# Substitutions in a minibinder against a Sphingomonadales response regulator

The starting design is a 64-residue, three-helix minibinder that lies across a largely helical patch of its target, a response regulator transcription factor from Sphingomonadales. All structures and outcomes here are computed predictions, untested by experiment.

Target sequence: MVFGKKKRRIVRVLIVEDEPLVAFDTEHFLSEEGFTVVATTDSVGEAIGHIIAAEKPDIVLVDLGLRDGSGKDVAHAACAENIPVLIVTGRNPDEFEAIGLGCLMKPYKQRDLVAAIDICEALTDGRTPKRIPSALRLFQPVAQ

Starting design: SEEEREAILERYAGRLRRAIERFRPEDLEEGKEAIRAKVEEIARKRPQLAEDLERAAERVFAEQ

Co-folded model of the target and the binder:
Amino acid sequence: MVFGKKKRRIVRVLIVEDEPLVAFDTEHFLSEEGFTVVATTDSVGEAIGHIIAAEKPDIVLVDLGLRDGSGKDVAHAACAENIPVLIVTGRNPDEFEAIGLGCLMKPYKQRDLVAAIDICEALTDGRTPKRIPSALRLFQPVAQ
Amino acid sequence: SEEEREAILERYAGRLRRAIERFRPEDLEEGKEAIRAKVEEIARKRPQLAEDLERAAERVFAEQ
């Protein structure tokens, strides 16, 4: 379907990424795709501030490369507020705690990021996603 | 508006300055080359951003 105007429930995105140009590129790509990027930050404190605010993000994209487990702390805070978490990382998924809904492995195509967010929406709505990009690993079994 | 465009330009420049600051001093020249390459990549992928992003890069690299 053509649709410059996809109707989504997950629209407000918090990006937690310590590589500034990666965060910049991701922010602008998602904005072009119809999302609202509420912030991009590499600070645990700033990220948690958005998570506990009155106007919460609909999803948090967290790079675990924030060192010393700081991305992990953001992910746990988001889960505690019942905000979906998608891990975005170049690290081996077998080497970190499975927090949130899944992990999108770098390098990924930017189209796969949009698909991953839409899959997160489907999962939180109790729907079964139809196509899962190879770069996306879900932490929960998908019911067939 | 011009004010919104200048704010965008300085936001982009801020991101570039932070990217440069993440390199250790011994890696700085290679780091700047990597940042320049990434700016060129993003400008190619997102032509709508290219003018502002390249102007921000010119501003930041002129500061060096």

The patch has a nonpolar centre formed by target Pro20, Leu21 and Phe24. The binder covers it with Tyr12, Arg15, Leu16 and Ala19 from helix 1, Lys38 and Ile42 from helix 2, and Leu49 and Leu53 from helix 3. Salt bridges line the rim: binder Arg11 and Arg15 pair with target Glu27, Arg18 with target Asp42, Arg22 with target Asp18, Lys45 with target Asp25, and the loop residue Arg46 with target Asp25 and Glu32.

Each trial alters the parent sequence, meaning the best binder up to that point.

## Trial 1

Helix 1 receives two substitutions, arginine 15 to phenylalanine and arginine 22 to leucine. Arg15 lies against target Phe24, pairs with Glu27 and hydrogen-bonds to Thr40. Arg22 holds target Asp18 and touches Pro20, but sits near the like charge of target Arg67.

The pair is predicted to strengthen binding and is carried forward. Phe15 contacts target Pro20, Ala23, Phe24 and Thr40, Leu22 keeps only target Pro20, and binder Ala19 now reaches target Leu21. Added nonpolar contact may outweigh the lost salt bridges, although neither substitution is tested alone.

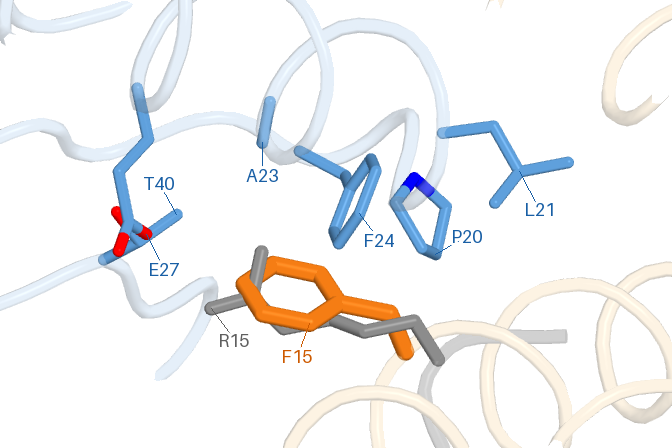
Arginine 15 (gray) to phenylalanine (orange), with target Pro20, Ala23, Phe24, Glu27 and Thr40 (blue). The close-ups each come from a single predicted structure, whose polar contacts are dashed; the description keeps to bonds found in a majority of the models.

## Trial 2

The same positions change again, phenylalanine 15 to isoleucine and leucine 22 back to arginine. The parent's ring spans target Pro20, Ala23, Phe24 and Thr40, and its leucine meets target Pro20.

This is predicted to be beneficial, and the variant becomes the parent sequence. Ile15 rests on target Pro20 and Phe24. Arg22 regains its salt bridge and backbone hydrogen bond to target Asp18 and also touches Glu19 and Pro20. Only Ile15 now differs from the start, suggesting that a compact nonpolar residue suits this spot better than arginine.

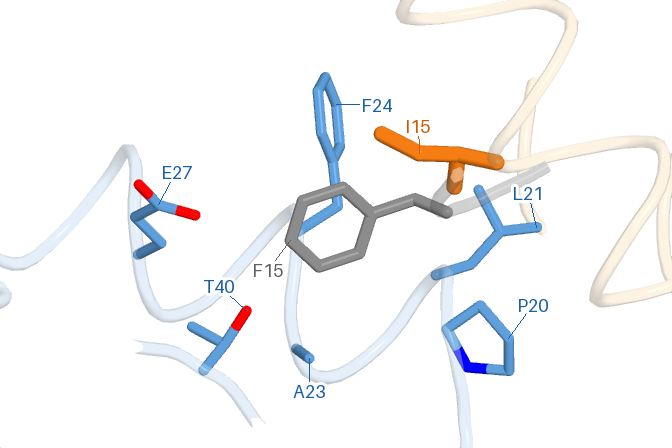
Phenylalanine 15 to isoleucine, beside target Pro20, Ala23, Phe24 and Thr40.

## Trial 3

Each helix takes one substitution: leucine 16 to arginine, isoleucine 42 to arginine and leucine 53 to phenylalanine. Leu16 touches target Leu21, Ile42 touches target Leu21, Phe24 and Asp25, and Leu53 touches target Phe24.

The set is predicted to be very harmful and is dropped. No reliable binding mode emerges. Burying two charges near target Leu21 is a plausible cause, though the larger ring may contribute.

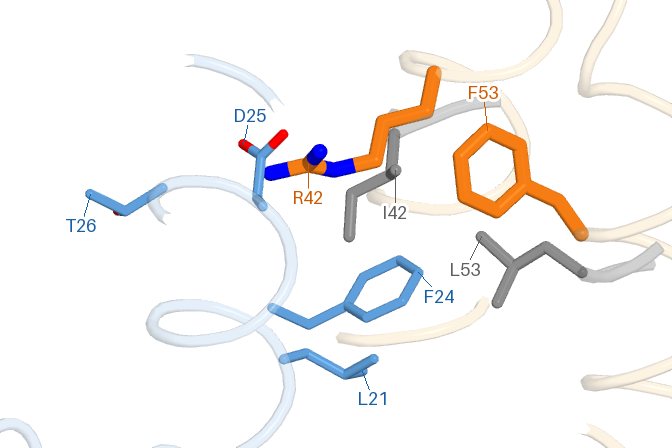
Isoleucine 42 to arginine and leucine 53 to phenylalanine, overlaid on the parent pose with target Leu21, Phe24 and Asp25.

## Trial 4

Isoleucine 42 to tryptophan is paired with leucine 53 to phenylalanine. Both old residues meet target Phe24, and Ile42 also reaches target Leu21 and Asp25.

These substitutions are predicted to weaken binding greatly, so the parent stands. The binder's placement becomes uncertain. Hydrophobic character alone seems insufficient, perhaps because the rings overfill a space suited to aliphatic side chains.

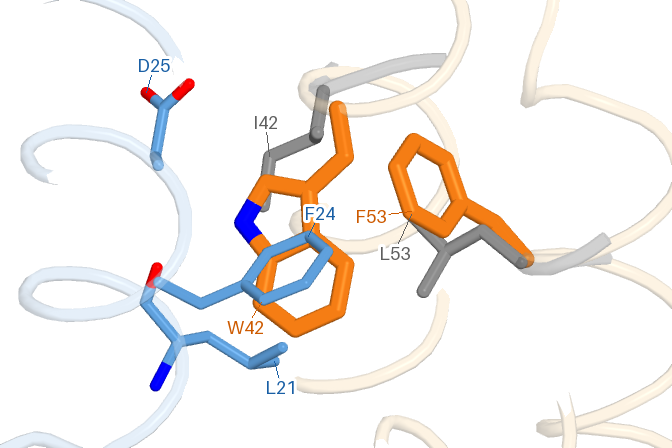
Isoleucine 42 to tryptophan and leucine 53 to phenylalanine, on the parent pose with target Leu21, Phe24 and Asp25.

## Trial 5

This trial combines alanine 19 to isoleucine, arginine 22 to tyrosine and lysine 38 to alanine. Ala19 faces target Pro20, Arg22 engages target Asp18 through Pro20, and Lys38 leans on target Leu21.

Predicted to be strongly deleterious, the combination is discarded. The complex is poorly defined. Tyrosine cannot replace the salt bridge, isoleucine may crowd the proline, and alanine probably falls short of the leucine, but these effects cannot be separated.

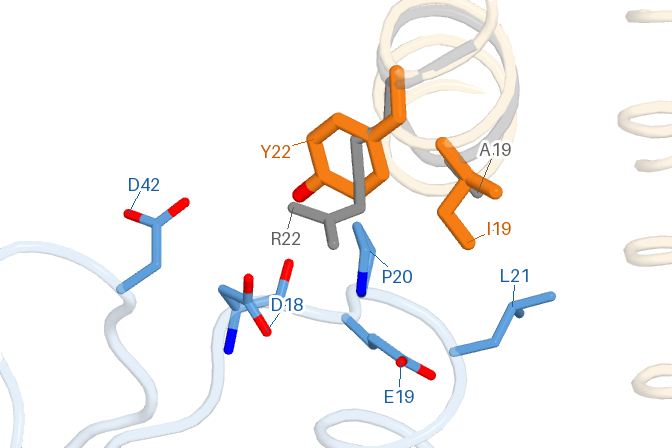
Arginine 22 to tyrosine and alanine 19 to isoleucine, on the parent pose with target Asp18, Glu19, Pro20 and Leu21.

## Trial 6

In helix 1, isoleucine 15 to phenylalanine accompanies isoleucine 20 to tyrosine. Binder Ile15 covers target Pro20 and Phe24, whereas binder Ile20 has no consistent contact with the target.

The pair is predicted to be very harmful, yields no dependable pose and is not kept. Phe15 is accommodated in trial 1, so suspicion falls partly on Tyr20, which might disturb the binder's own fold.

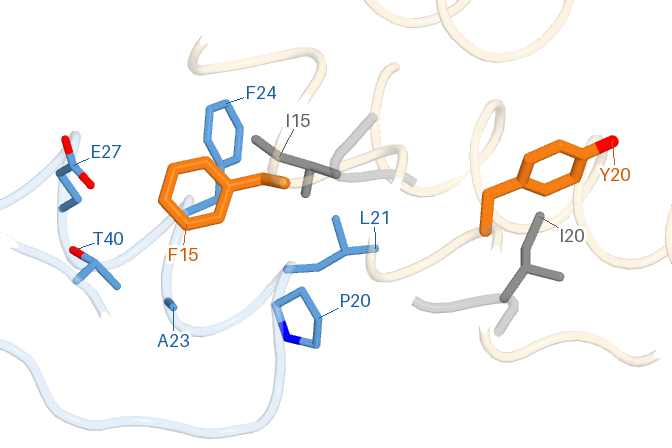
Isoleucine 15 to phenylalanine and isoleucine 20 to tyrosine, with target Pro20, Leu21 and Phe24.

## Trial 7

The substitutions are isoleucine 15 to leucine, arginine 22 to alanine and isoleucine 35 to tryptophan. Ile15 meets target Pro20 and Phe24, Arg22 grips target Asp18, and Ile35 in helix 2 only grazes target Leu21.

Together they are predicted to weaken binding sharply, and the parent is retained. The binder finds no settled position. Loss of the arginine's polar bonds and crowding by tryptophan are both reasonable explanations.

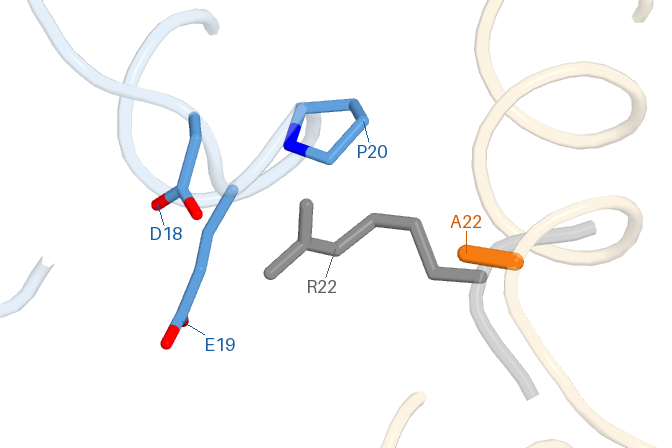
Arginine 22 to alanine, on the parent pose with target Asp18, Glu19 and Pro20.

## Trial 8

Three helix 1 residues change: arginine 11 to lysine, tyrosine 12 to methionine and isoleucine 15 to alanine. Arg11 pairs with target Glu27, Tyr12 touches target Phe24, and Ile15 touches target Pro20 and Phe24.

The set is predicted to be helpful and enters the parent sequence. Lys11 keeps the salt bridge and also lies along target Phe24 and Glu27, while Met12 and Ala15 retain their predecessors' partners. Binder Ile42 and Leu53 lose touch with target Phe24, and Arg22 fits less closely against target Asp18. Slimmer side chains may let helix 1 settle better around the target's ring, but no single substitution can be credited.

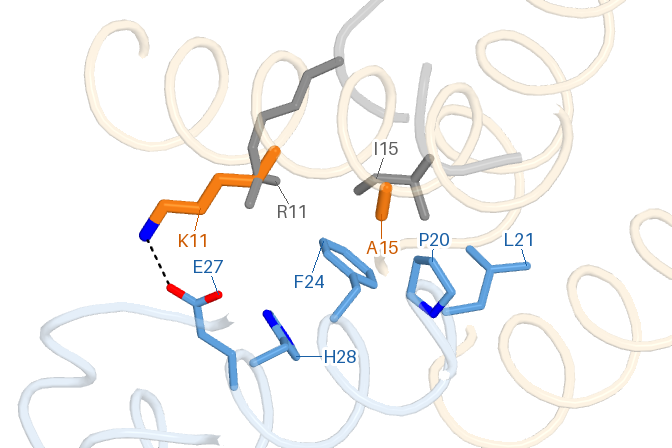
Isoleucine 15 to alanine and arginine 11 to lysine, with target Pro20, Phe24 and Glu27.

## Trial 9

Alanine 19 to glycine is tried with leucine 49 to phenylalanine. Ala19 sits against target Pro20 and Leu21, and Leu49 in helix 3 against target Phe24 and His28.

The variant is predicted to be highly deleterious and is set aside. Its docking is unresolved. Glycine removes a contacting methyl group and tends to loosen helices, while phenylalanine may be too large beside the two target rings.

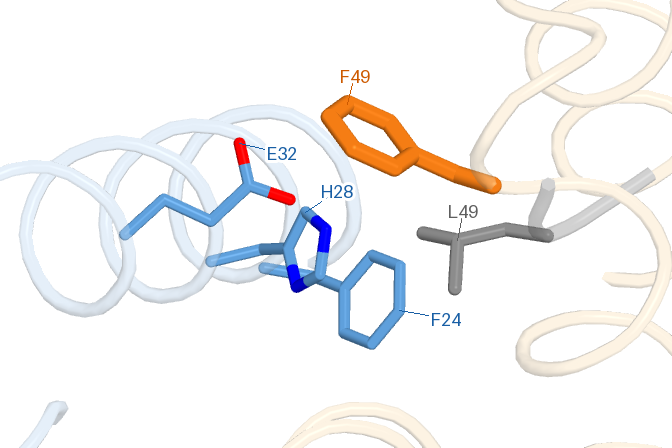
Leucine 49 to phenylalanine, near target Phe24, His28 and Glu32.

## Trial 10

Lysine 11 to arginine restores a starting residue, alongside isoleucine 42 to asparagine. Lys11 engages target Phe24 and Glu27, and Ile42 contacts target Leu21 and Asp25.

The pair is predicted to weaken binding severely and is rejected, with no clear arrangement of the two chains. Earlier parents accommodate Arg11, so a polar amide beside target Leu21 is the likelier problem.

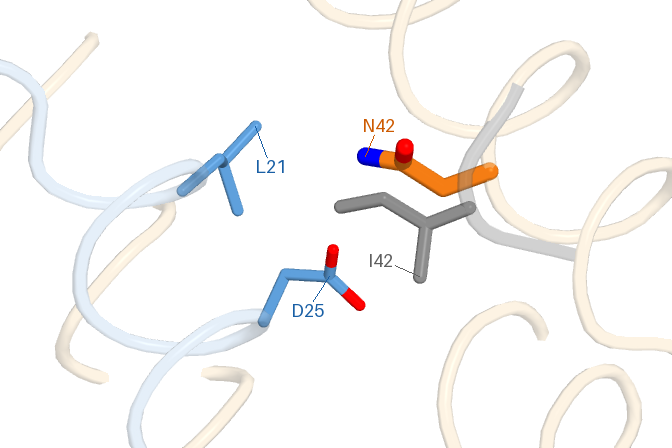
Isoleucine 42 to asparagine, on the parent pose with target Leu21 and Asp25.

## Trial 11

Helix 1 takes lysine 11 to leucine and alanine 19 to serine. Lys11 bridges to target Glu27 while touching Phe24, and Ala19 abuts target Pro20 and Leu21.

This is predicted to be very harmful, leaving the parent in place. The binder cannot be positioned reliably. Leucine forfeits the charge pair and serine brings a hydroxyl to a nonpolar surface, either of which could be costly.

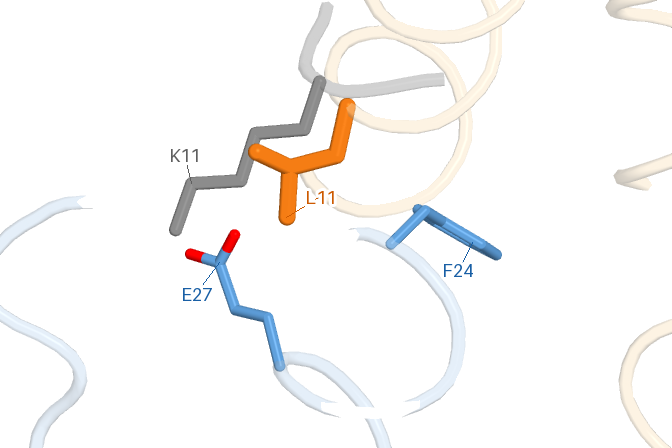
Lysine 11 to leucine, beside target Phe24 and Glu27.

## Trial 12

Isoleucine 42 to arginine is combined with arginine 46 to histidine. Ile42 meets target Leu21 and Asp25. From its loop, Arg46 pairs with target Asp25, lies against His28 and Phe29, and hydrogen-bonds to Gln110.

The combination is predicted to be strongly deleterious and goes no further. No trustworthy interface forms. Histidine is probably too short and too weakly charged to replace Arg46, and Arg42 again puts charge beside the target's leucine.

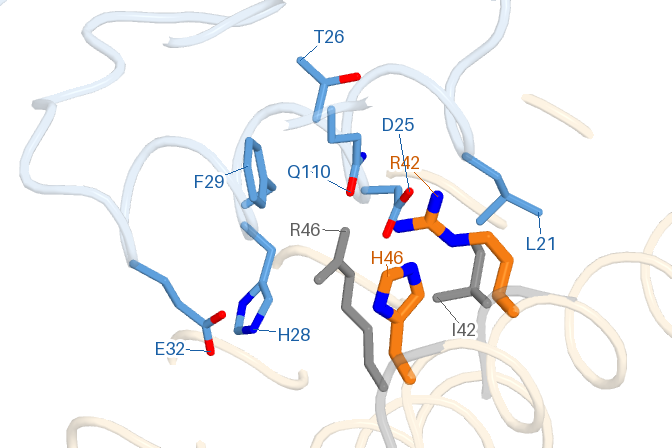
Isoleucine 42 to arginine and arginine 46 to histidine, on the parent pose with target Leu21, Asp25, His28, Phe29 and Gln110.

## Trial 13

This variant carries alanine 19 to glutamine, arginine 46 to methionine and leucine 49 to glutamine. Ala19 touches target Pro20 and Leu21, Arg46 bonds to target Asp25 and Gln110, and Leu49 covers target Phe24 and His28.

The three are predicted to weaken binding greatly and are dropped. With the pose in doubt, chemistry offers the only guide: methionine cannot reproduce arginine's polar bonds, and both glutamines may be poor matches for nonpolar sites.

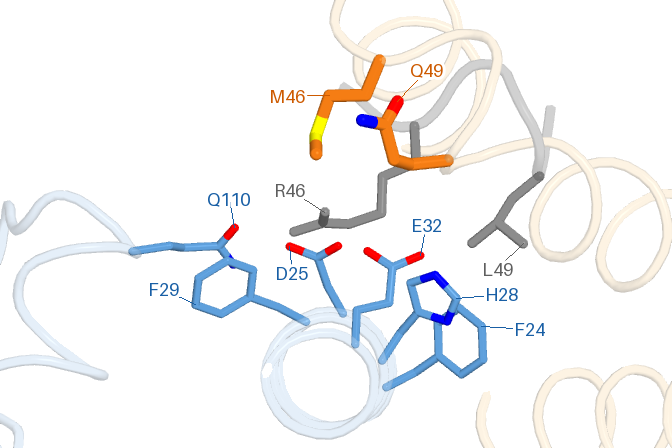
Arginine 46 to methionine and leucine 49 to glutamine, on the parent pose with target Phe24, Asp25, His28 and Gln110.

## Trial 14

Alanine 15 to lysine joins arginine 46 to methionine. Ala15 rests on target Pro20 and Phe24, while Arg46 reaches target Asp25, His28, Phe29 and Gln110.

The pair is predicted to be very harmful and is discarded, although the modelled binder still docks. Lys15 keeps target Pro20 and hydrogen-bonds to Thr40 but leaves Phe24. Met46 touches target Phe24 and His28 without the former polar bonds. Binder Ile42 regains target Phe24, but Leu49 loses both its partners and Lys11 lies less snugly against target Glu27. The losses around the loop plausibly outweigh the gains.

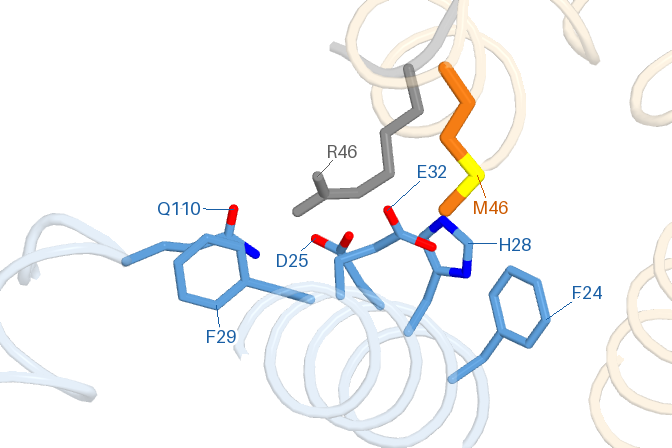
Arginine 46 to methionine, among target Phe24, Asp25, His28, Phe29 and Gln110.

## Trial 15

Leucine 16 to tyrosine and arginine 18 to glutamate alter the middle of helix 1. Leu16 contacts target Leu21, and binder Arg18 contacts target Pro20.

Predicted to weaken binding sharply, these substitutions are not adopted. The binding mode is indeterminate. Glutamate may be repelled by target Asp42, the arginine's partner in the starting design, and tyrosine may not fit the leucine's space.

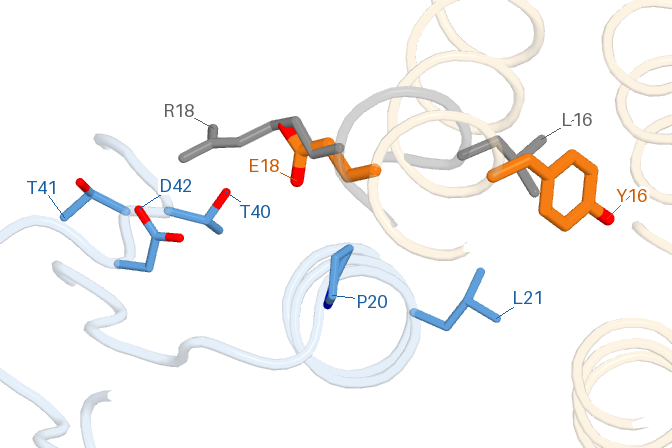
Arginine 18 to glutamate and leucine 16 to tyrosine, with target Pro20, Leu21 and Asp42.

## Trial 16

Arginine 18 to asparagine comes with leucine 49 to glutamine. The arginine lies over target Pro20, and the leucine over target Phe24 and His28.

The change is predicted to be highly deleterious, so the parent remains. No convincing complex results. Asparagine may be too short to cover the proline, and glutamine too polar for the aromatic surface.

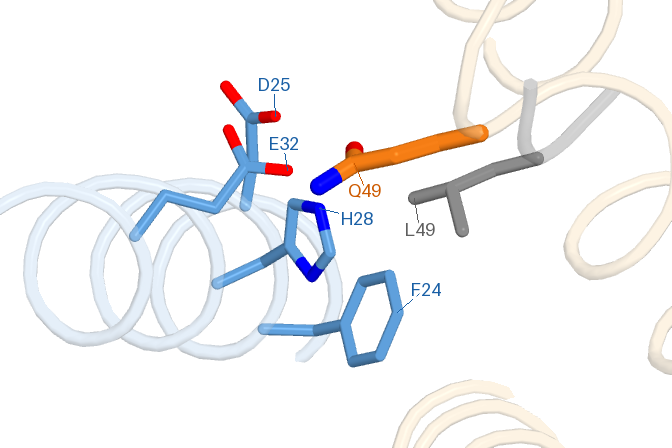
Leucine 49 to glutamine, on the parent pose with target Phe24 and His28.

## Trial 17

The substitutions are isoleucine 8 to tyrosine in helix 1 and valine 39 to tyrosine in helix 2. Ile8 just brushes target Phe24 and His28, and Val39 has marginal contact with target Leu21.

They are predicted to be very harmful and are left behind. The binder loses its defined placement, which such light contacts do not explain. The large rings might disrupt packing between its helices.

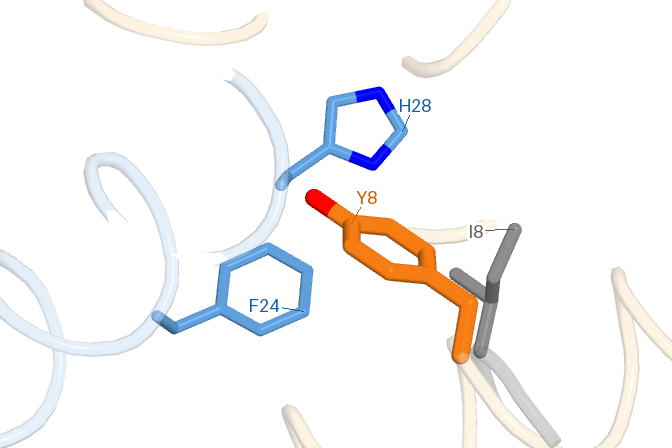
Isoleucine 8 to tyrosine, on the parent pose with target Phe24 and His28.

## Trial 18

Isoleucine 8 to valine, arginine 18 to phenylalanine and lysine 45 to leucine are made together. Ile8 skims target Phe24 and His28, Arg18 touches target Pro20, and Lys45 in helix 2 pairs with target Asp25.

The set is predicted to weaken binding severely, gives no dependable pose and is rejected. Removing two positive charges opposite an acidic surface is a likely contributor.

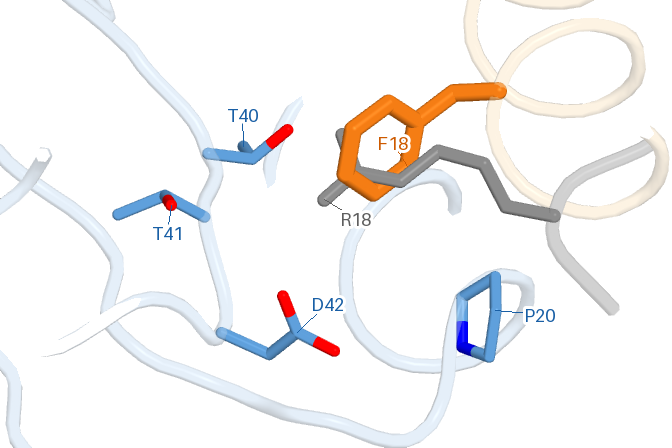
Arginine 18 to phenylalanine, near target Pro20, Thr40 and Asp42.

## Trial 19

Methionine 12 to tyrosine is paired with arginine 18 to lysine. In the parent, these helix 1 residues touch target Phe24 and Pro20, respectively.

The pair is predicted to be strongly deleterious and is not kept. Both new residues retain those partners, but binder Lys11 loses its close fit to target Glu27, and Leu49 parts from target Phe24. The tyrosine may displace its neighbours, yet these modest shifts do not fully explain so large an effect.

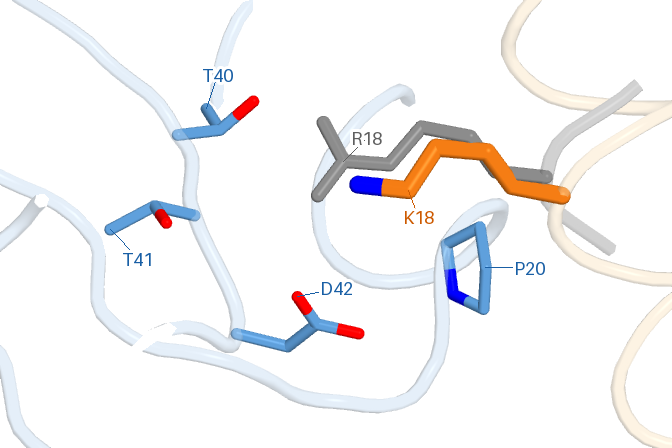
Arginine 18 to lysine, near target Pro20, Thr40 and Asp42.

## The resulting design

The best design comes from trial 8 and is predicted to bind much more strongly than the start, with a confidently modelled interface. Its net substitutions are arginine 11 to lysine, tyrosine 12 to methionine and arginine 15 to alanine.

Final sequence: SEEEREAILEKMAGALRRAIERFRPEDLEEGKEAIRAKVEEIARKRPQLAEDLERAAERVFAEQ

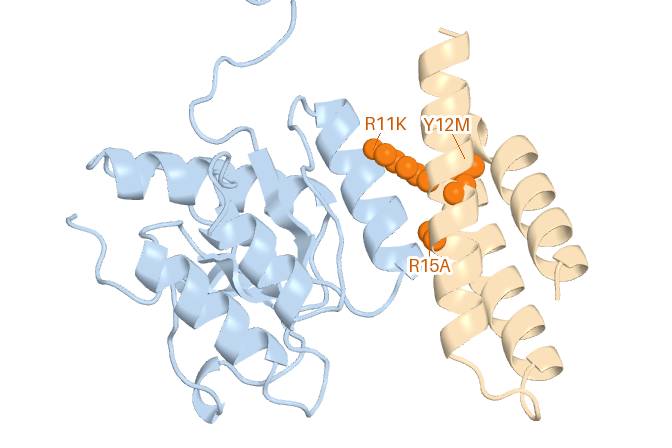
The final complex, with the target pale blue, the binder pale orange and side chains that differ from the start as orange spheres.

## What the target asks of a binder

The predictions favor small or flexible nonpolar side chains over target Pro20, Leu21 and Phe24. In the binder, Ala15 and Ala19 allow a close approach, and Met12, Leu16, Ile42 and Leu49 complete the cover, aided by the long side chains of Arg18 and Lys38.

Around this centre they favor long, positively charged residues: binder Lys11 for target Glu27, Arg22 for target Asp18, and Lys45 and Arg46 for target Asp25, with Arg46 also reaching target Gln110.

They disfavor variants with polar or aromatic residues at binder positions 16, 42 and 49, replacements of Arg18, Ala19 or Arg46, and large rings at positions 8, 20, 35 and 39, which contact the target little if at all. Because these substitutions come in groups, the overall pattern is firmer than any single assignment: a closely fitted, uncrowded nonpolar centre, with positive charges facing the target's acidic rim.